The target is a YdhG-like domain-containing protein from Actinomycetota.

Target sequence: MGTIDDYLDRLGPEQRAPLQRVVDVARRIAPDAEEGTSYGMPALRLGGRPLIGITASAQHLSVFPFSPAVVEAVAPDLPGFSLSKGTIRFTAEQPVPDAVVERLVTLRRAELEG

Starting minibinder sequence: GPPRFVRRLLRILRRAMRHLPPSRYARVLRRVRRYIRRERRRARRPADKELLARLYDVATAARGKSRDDQPVAIDIMIDLLEDAA

In silico complex, binder last:
Amino acid sequence: MGTIDDYLDRLGPEQRAPLQRVVDVARRIAPDAEEGTSYGMPALRLGGRPLIGITASAQHLSVFPFSPAVVEAVAPDLPGFSLSKGTIRFTAEQPVPDAVVERLVTLRRAELEG
Amino acid sequence: GPPRFVRRLLRILRRAMRHLPPSRYARVLRRVRRYIRRERRRARRPADKELLARLYDVATAARGKSRDDQPVAIDIMIDLLEDAA
């Protein structure tokens, strides 16, 4: 997986659209971020460090802010979502709200710049 | 239930995060990476092959990384395994 755009192009439309929306919000918050690979997944990166990563599986979609603290901070805004320490899982039927994506990217960017 | 490798990897990684200082994580990741490589040769189900390949990439990406990056790799692996459990 060289880039996010290449990854998204290989997905069916039902998986592509909700992941593309996450990426679009993230690019708005962090326009300086570059596409790349982090920990074997497509990711946006700032200053050579991972900002967010995305994946699709047969059962759900995921966004990885690479920070358990960021997941914990946004968890109150995500009732009913499947969360782990470092992962926010979602579906096309229950996407991550744009405002929550904006917040998690803002928090992660602050960690990288701090 | 979940595949045996999922349960075993979760046990190893969770115990490491709970009980070991980060200075020990490189050794844990080398052990885990070796185990994953063996399981990749045995896996038959496409979902298992895909998961094992992703776990191997994460463990490989963490090699030679600083102490701070190794806990991130372990967290990612736990997240992927919990998704499969």

Every structure and outcome here is a computed prediction, with no experimental measurement behind it.

## Trial 1

How do the binder swaps P2->S and S23->E affect complex formation?

They are predicted to leave it essentially unaffected. Position 2, in a loop, and position 23, in helix 2, make no lasting contact with the target before or after. The starting design remains the parent sequence, the best so far, on which the next trial builds.

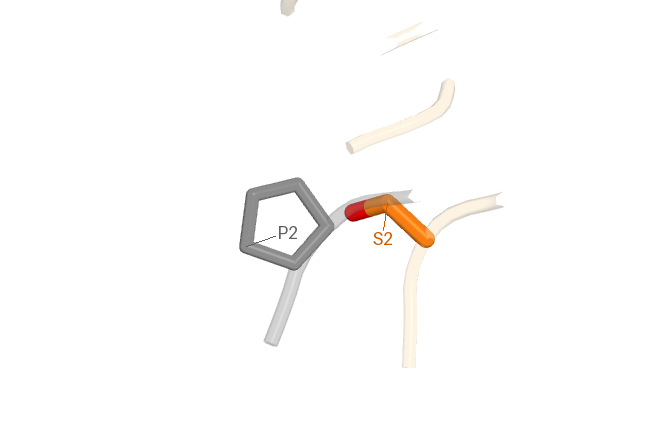
The binder's P2->S swap, old side chain gray and new orange, with no target residue (blue in other close-ups) near enough to draw. The close-ups each come from a single predicted structure, whose polar contacts are dashed; the text counts only contacts that most of the models share.

## Trial 2

Does V58->L with D83->H improve binding?

No, a regression is predicted, and the parent sequence stays. Binder V58, in helix 3, rests against target Y39, while D83, in helix 4, hydrogen-bonds to target H60 and pairs with target R89. Histidine removes the negative charge, but the variant cannot be placed reliably, so the cause is uncertain.

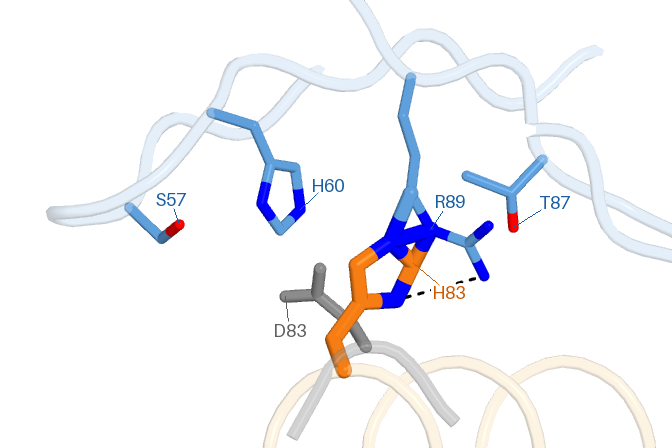
The D83->H swap with target S57, H60, T87 and R89.

## Trial 3

Might E82->S make this a weaker binder?

Not weaker, just about equivalent in the prediction. Binder E82, in helix 4, only grazes target S84 and R89, so probably little is lost when serine lets go of them. The swap is not kept.

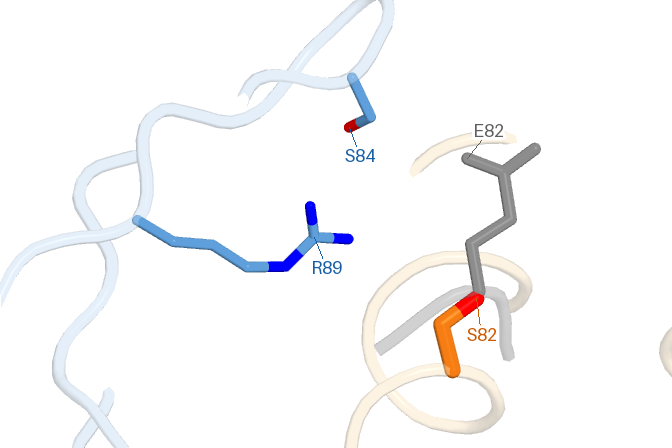
The E82->S swap with target S84 and R89.

## Trial 4

Will the target be bound less tightly after P71->E and D79->Q?

No, it is predicted to be bound far more tightly, and this variant becomes the parent sequence. In binder helix 4, P71 has no regular partner, whereas E71 lies against target K85 and forms a salt bridge with it. Binder D79 hydrogen-bonds to target S84 and T87; the longer, neutral Q79 bonds to target S62 and R89 and packs against H60 and F64.

The binder also shifts, bringing its M17 onto target K85 and moving its V72 from target Y39 to F66 and P68. Charge pairing and longer reach may both help, but neither swap is tested alone.

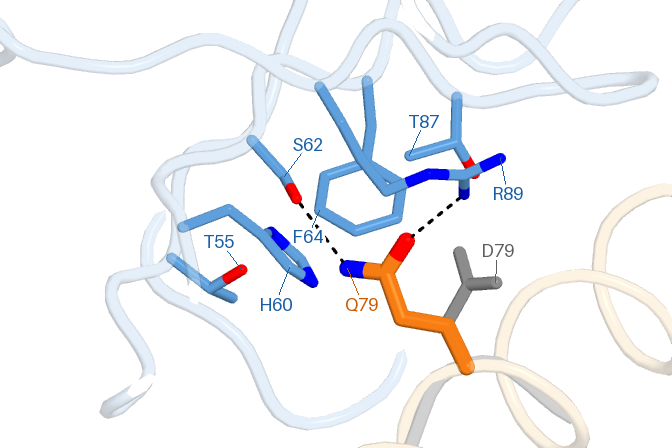
The D79->Q swap, with the old binder laid onto the new pose, among target H60, S62, F64, T87 and R89.

## Trial 5

Is D75->S with Q79->V affinity-enhancing, affinity-reducing or affinity-neutral?

It is predicted to be strongly affinity-reducing. Binder D75, in helix 4, hydrogen-bonds to target S84, T87 and the G86 backbone; serine bonds only to the target's K85 backbone. Binder V79 touches target F64 and T87 but cannot make glutamine's side-chain hydrogen bonds. Thinning this polar network probably explains the loss, and both swaps are dropped.

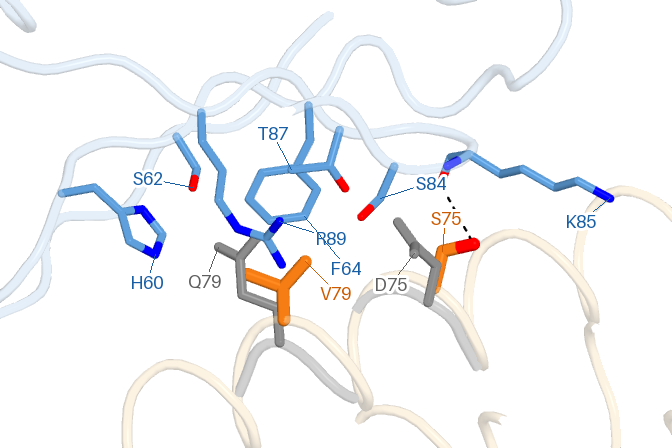
The Q79->V and D75->S swaps with target H60, S62, F64, S84, K85, T87 and R89.

## Trial 6

True or false: A61->F with Q79->T would outperform the parent sequence?

False, it is predicted to underperform and is set aside. In binder helix 3, F61 adds target S38 to alanine's contact with target Y39. Binder T79 settles against target S84 and T87, giving up the bonds to S62 and R89. The pose shifts, and binder M17 and E71 leave target K85. These losses may outweigh the added packing.

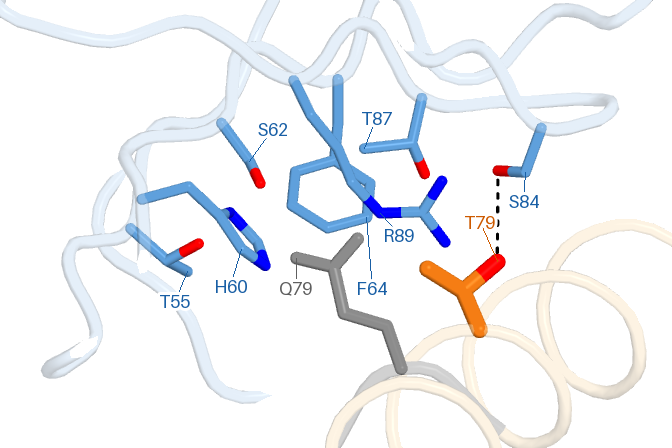
The Q79->T swap with target H60, S62, F64, S84, T87 and R89.

## Trial 7

What does A61->E do to complex formation?

Complex formation is predicted to be favoured. Binder A61 simply touches target Y39, while glutamate lies along target S38 and Y39 and hydrogen-bonds to the Y39 backbone. A long side chain ending in a hydrogen-bond acceptor seems to suit this spot. E61 joins the parent sequence.

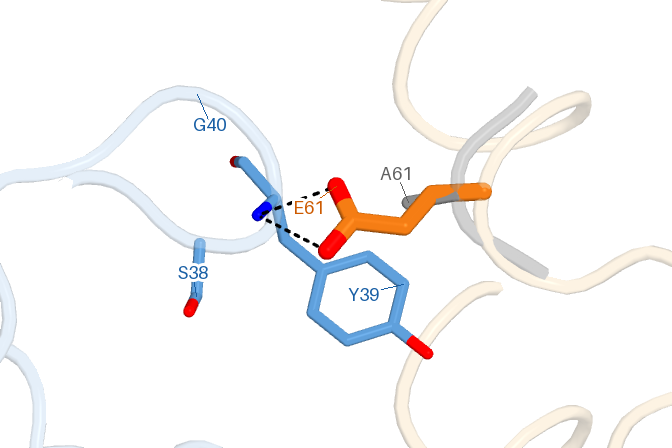
The A61->E swap with target S38, Y39 and G40.

## Trial 8

Does M17->L represent an improvement?

No, predicted binding is about the same. Binder M17, in helix 1, leans on target K85, which the shorter leucine only brushes, suggesting that this contact matters little. The parent sequence is unchanged.

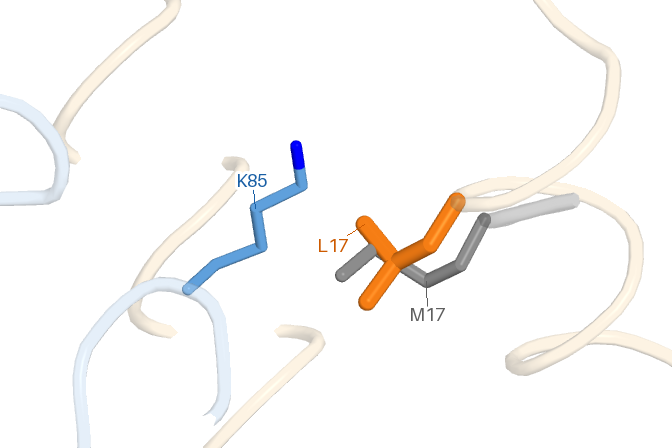
The M17->L swap with target K85.

## Trial 9

Do K65->V and E71->D make this a weaker binder?

Yes, it is predicted to be much weaker, so neither is kept. Binder loop position 65 has no stable target contact with either residue. Binder D71 touches target K85, as E71 does, and even forms a salt bridge that the current parent's model lacks. The contacts do not explain this loss.

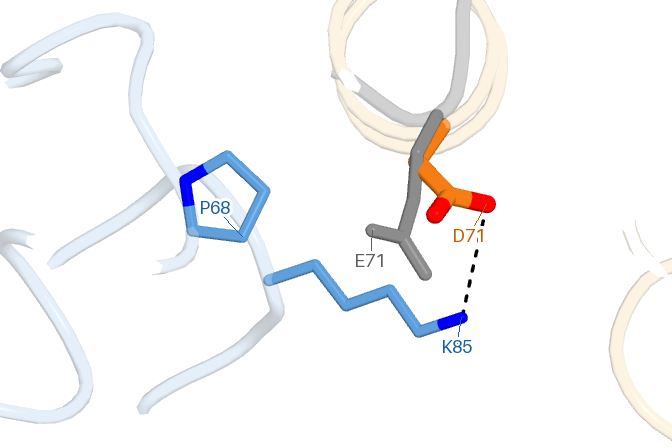
The E71->D swap with target P68 and K85.

## Trial 10

Will the target be held less tightly after E61->T?

Yes, far less tightly, by prediction. Threonine still touches target Y39 but loses both the contact with target S38 and the bond to the Y39 backbone. Although polar, it is probably too short to stand in for glutamate. The parent sequence retains E61.

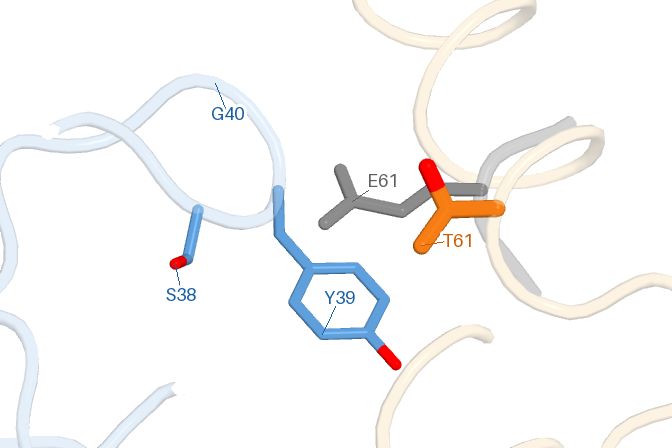
The E61->T swap with target S38, Y39 and G40.

## Trial 11

Does D68->P with V72->L enhance affinity, reduce it or leave it alone?

It reduces predicted affinity, and the parent sequence stands. In binder helix 4, D68 rests on target P68, a contact that proline gives up. Binder V72 sits against target F66 and P68, whereas leucine meets target Y39 and F66. Both swaps thus withdraw from target P68, which may account for the decline.

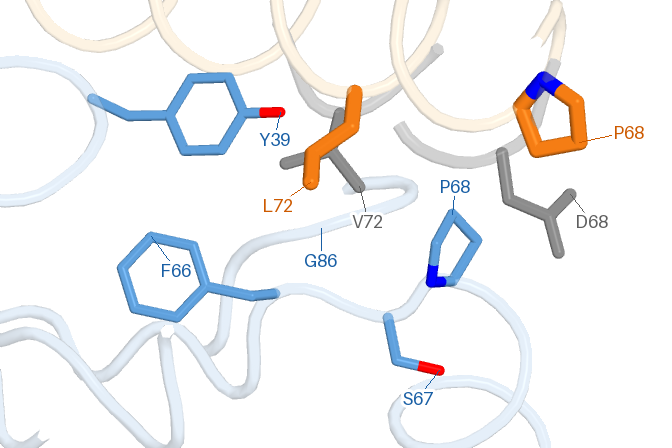
The V72->L and D68->P swaps with target Y39, F66, S67 and P68.

## Trial 12

True or false: V72->I with D75->N would bind better than the parent sequence?

False, it is expected to bind far worse and is dropped. Binder I72, like leucine, trades target P68 for Y39. Binder N75 touches target K85 but lacks aspartate's bonds to target S84, T87 and G86. That loop may need a carboxylate to accept its hydrogen bonds, though the two swaps' effects cannot be separated.

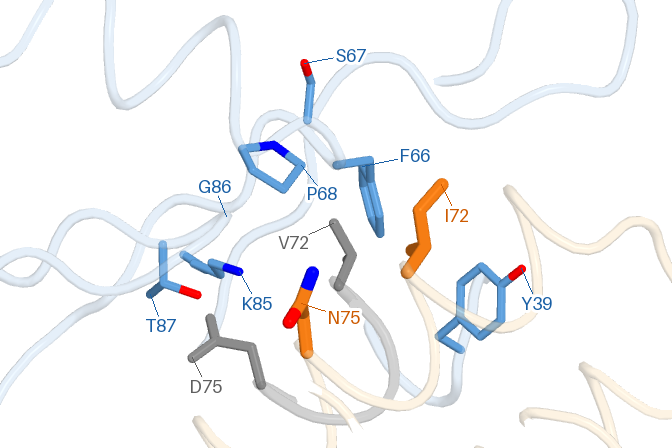
The D75->N and V72->I swaps with target Y39, F66, P68, K85, G86 and T87.

## Trial 13

How does complex formation respond to E61->Y and I76->Y?

It is predicted to be disfavoured. Binder Y61 still meets target S38 and Y39, but without the backbone hydrogen bond. Binder I76, in helix 4, nestles among target Y39, M41, F64 and F66; tyrosine loses F66 and may be too bulky or polar for this hydrophobic patch. Neither swap is kept.

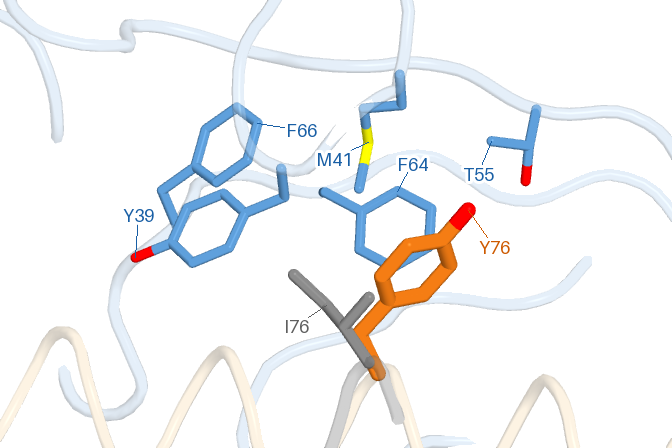
The I76->Y swap with target Y39, M41, F64 and F66.

## Trial 14

Is V58->F with I76->F an improvement in binding?

No, a large regression is predicted, leaving the parent sequence in place. Binder V58 and I76 both press against target Y39, so a pair of aromatic rings could crowd that area. This is conjecture, as the variant yields no trustworthy bound structure.

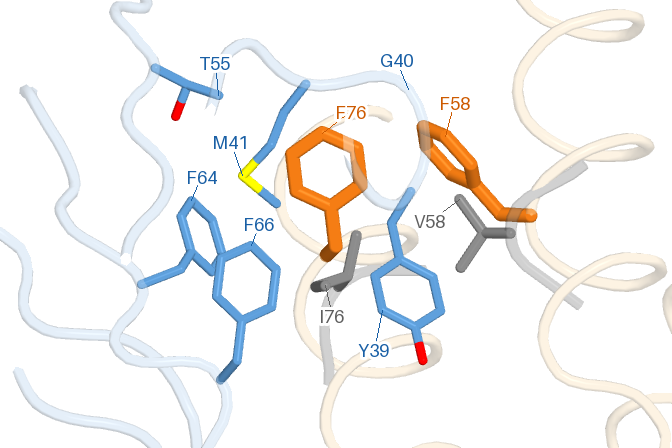
The I76->F and V58->F swaps with target Y39, G40, M41, F64 and F66.

## Trial 15

Would D75->Q with D83->H weaken the binder?

Yes, predicted binding is far weaker, and both are discarded. In the parent sequence, D75 bonds to target S84, T87 and G86, while D83 only skims target S57, Q59 and H60. Position 75 seems to have more to lose, but with no dependable model of the complex, neither swap can be singled out.

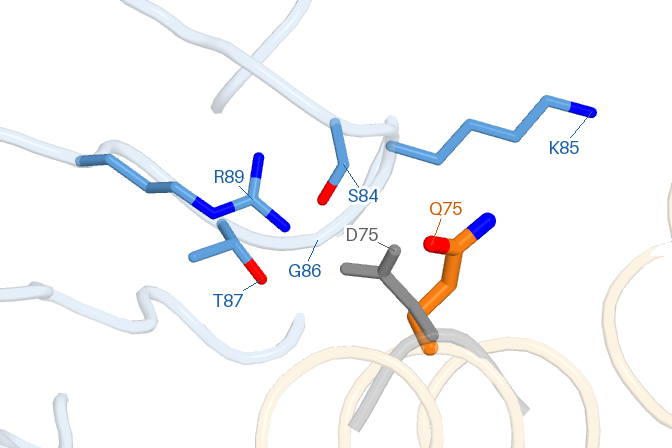
The D75->Q swap with target S84, K85, G86 and T87.

## Trial 16

Will the target be bound less tightly after M17->L and D57->I?

No, more tightly, according to the prediction, and both swaps enter the parent sequence. Binder L17 again loosens methionine's contact with target K85. In binder helix 3, D57 has no consistent partner, while I57 lightly touches target Y39 and G40. Binder D75 also gains packing against target S84. Since M17->L alone makes little difference, D57->I is the likelier contributor, though such light contact hardly explains the gain.

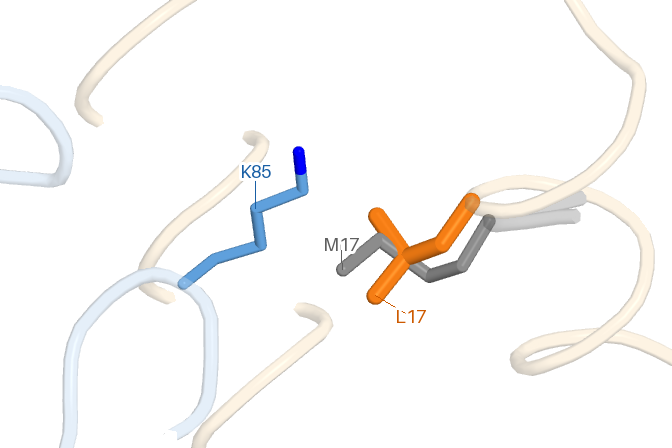
The M17->L swap beside target K85.

## What the target wants

The best design overall comes from trial 16 and carries M17->L, D57->I, A61->E, P71->E and D79->Q. It is predicted to bind far better than the start, with a confidently modelled interface.

Final sequence: GPPRFVRRLLRILRRALRHLPPSRYARVLRRVRRYIRRERRRARRPADKELLARLYIVATEARGKSRDDQEVAIDIMIQLLEDAA

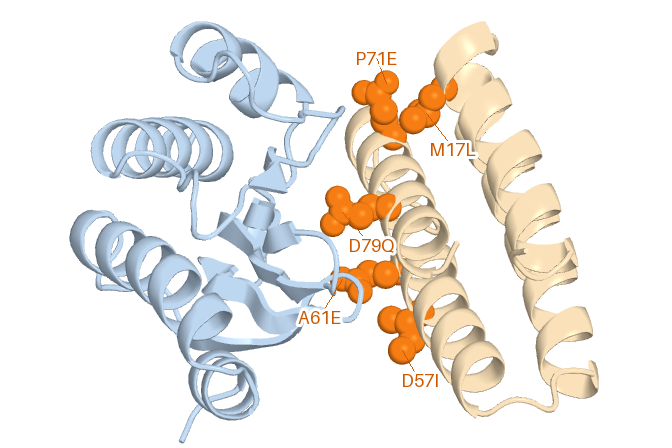
The whole final complex, target pale blue and binder pale orange, with side chains that differ from the start as orange spheres.

The predictions favour an aliphatic centre on binder helices 3 and 4. Binder I76 covers target Y39, M41, F64 and F66; binder V58 and A73 also meet target Y39; and binder V72 rests on target F66 and P68.

Around that centre, they favour polar side chains of particular length and charge. Binder E61 reaches the target's Y39 backbone, D75 bonds to the target's S84–T87 loop, Q79 bonds to target S62 and R89, and E71 lies against target K85. Binder R54 and D83 add hydrogen bonds to the target's G40 backbone and H60, respectively.

The predictions disfavour aromatic rings at binder positions 58, 61 and 76, larger side chains at 72, shorter ones at 61, 71 and 79, and replacing the aspartate at 75. The case for E61 is the clearest because single swaps test it; the other preferences are inferred from paired swaps.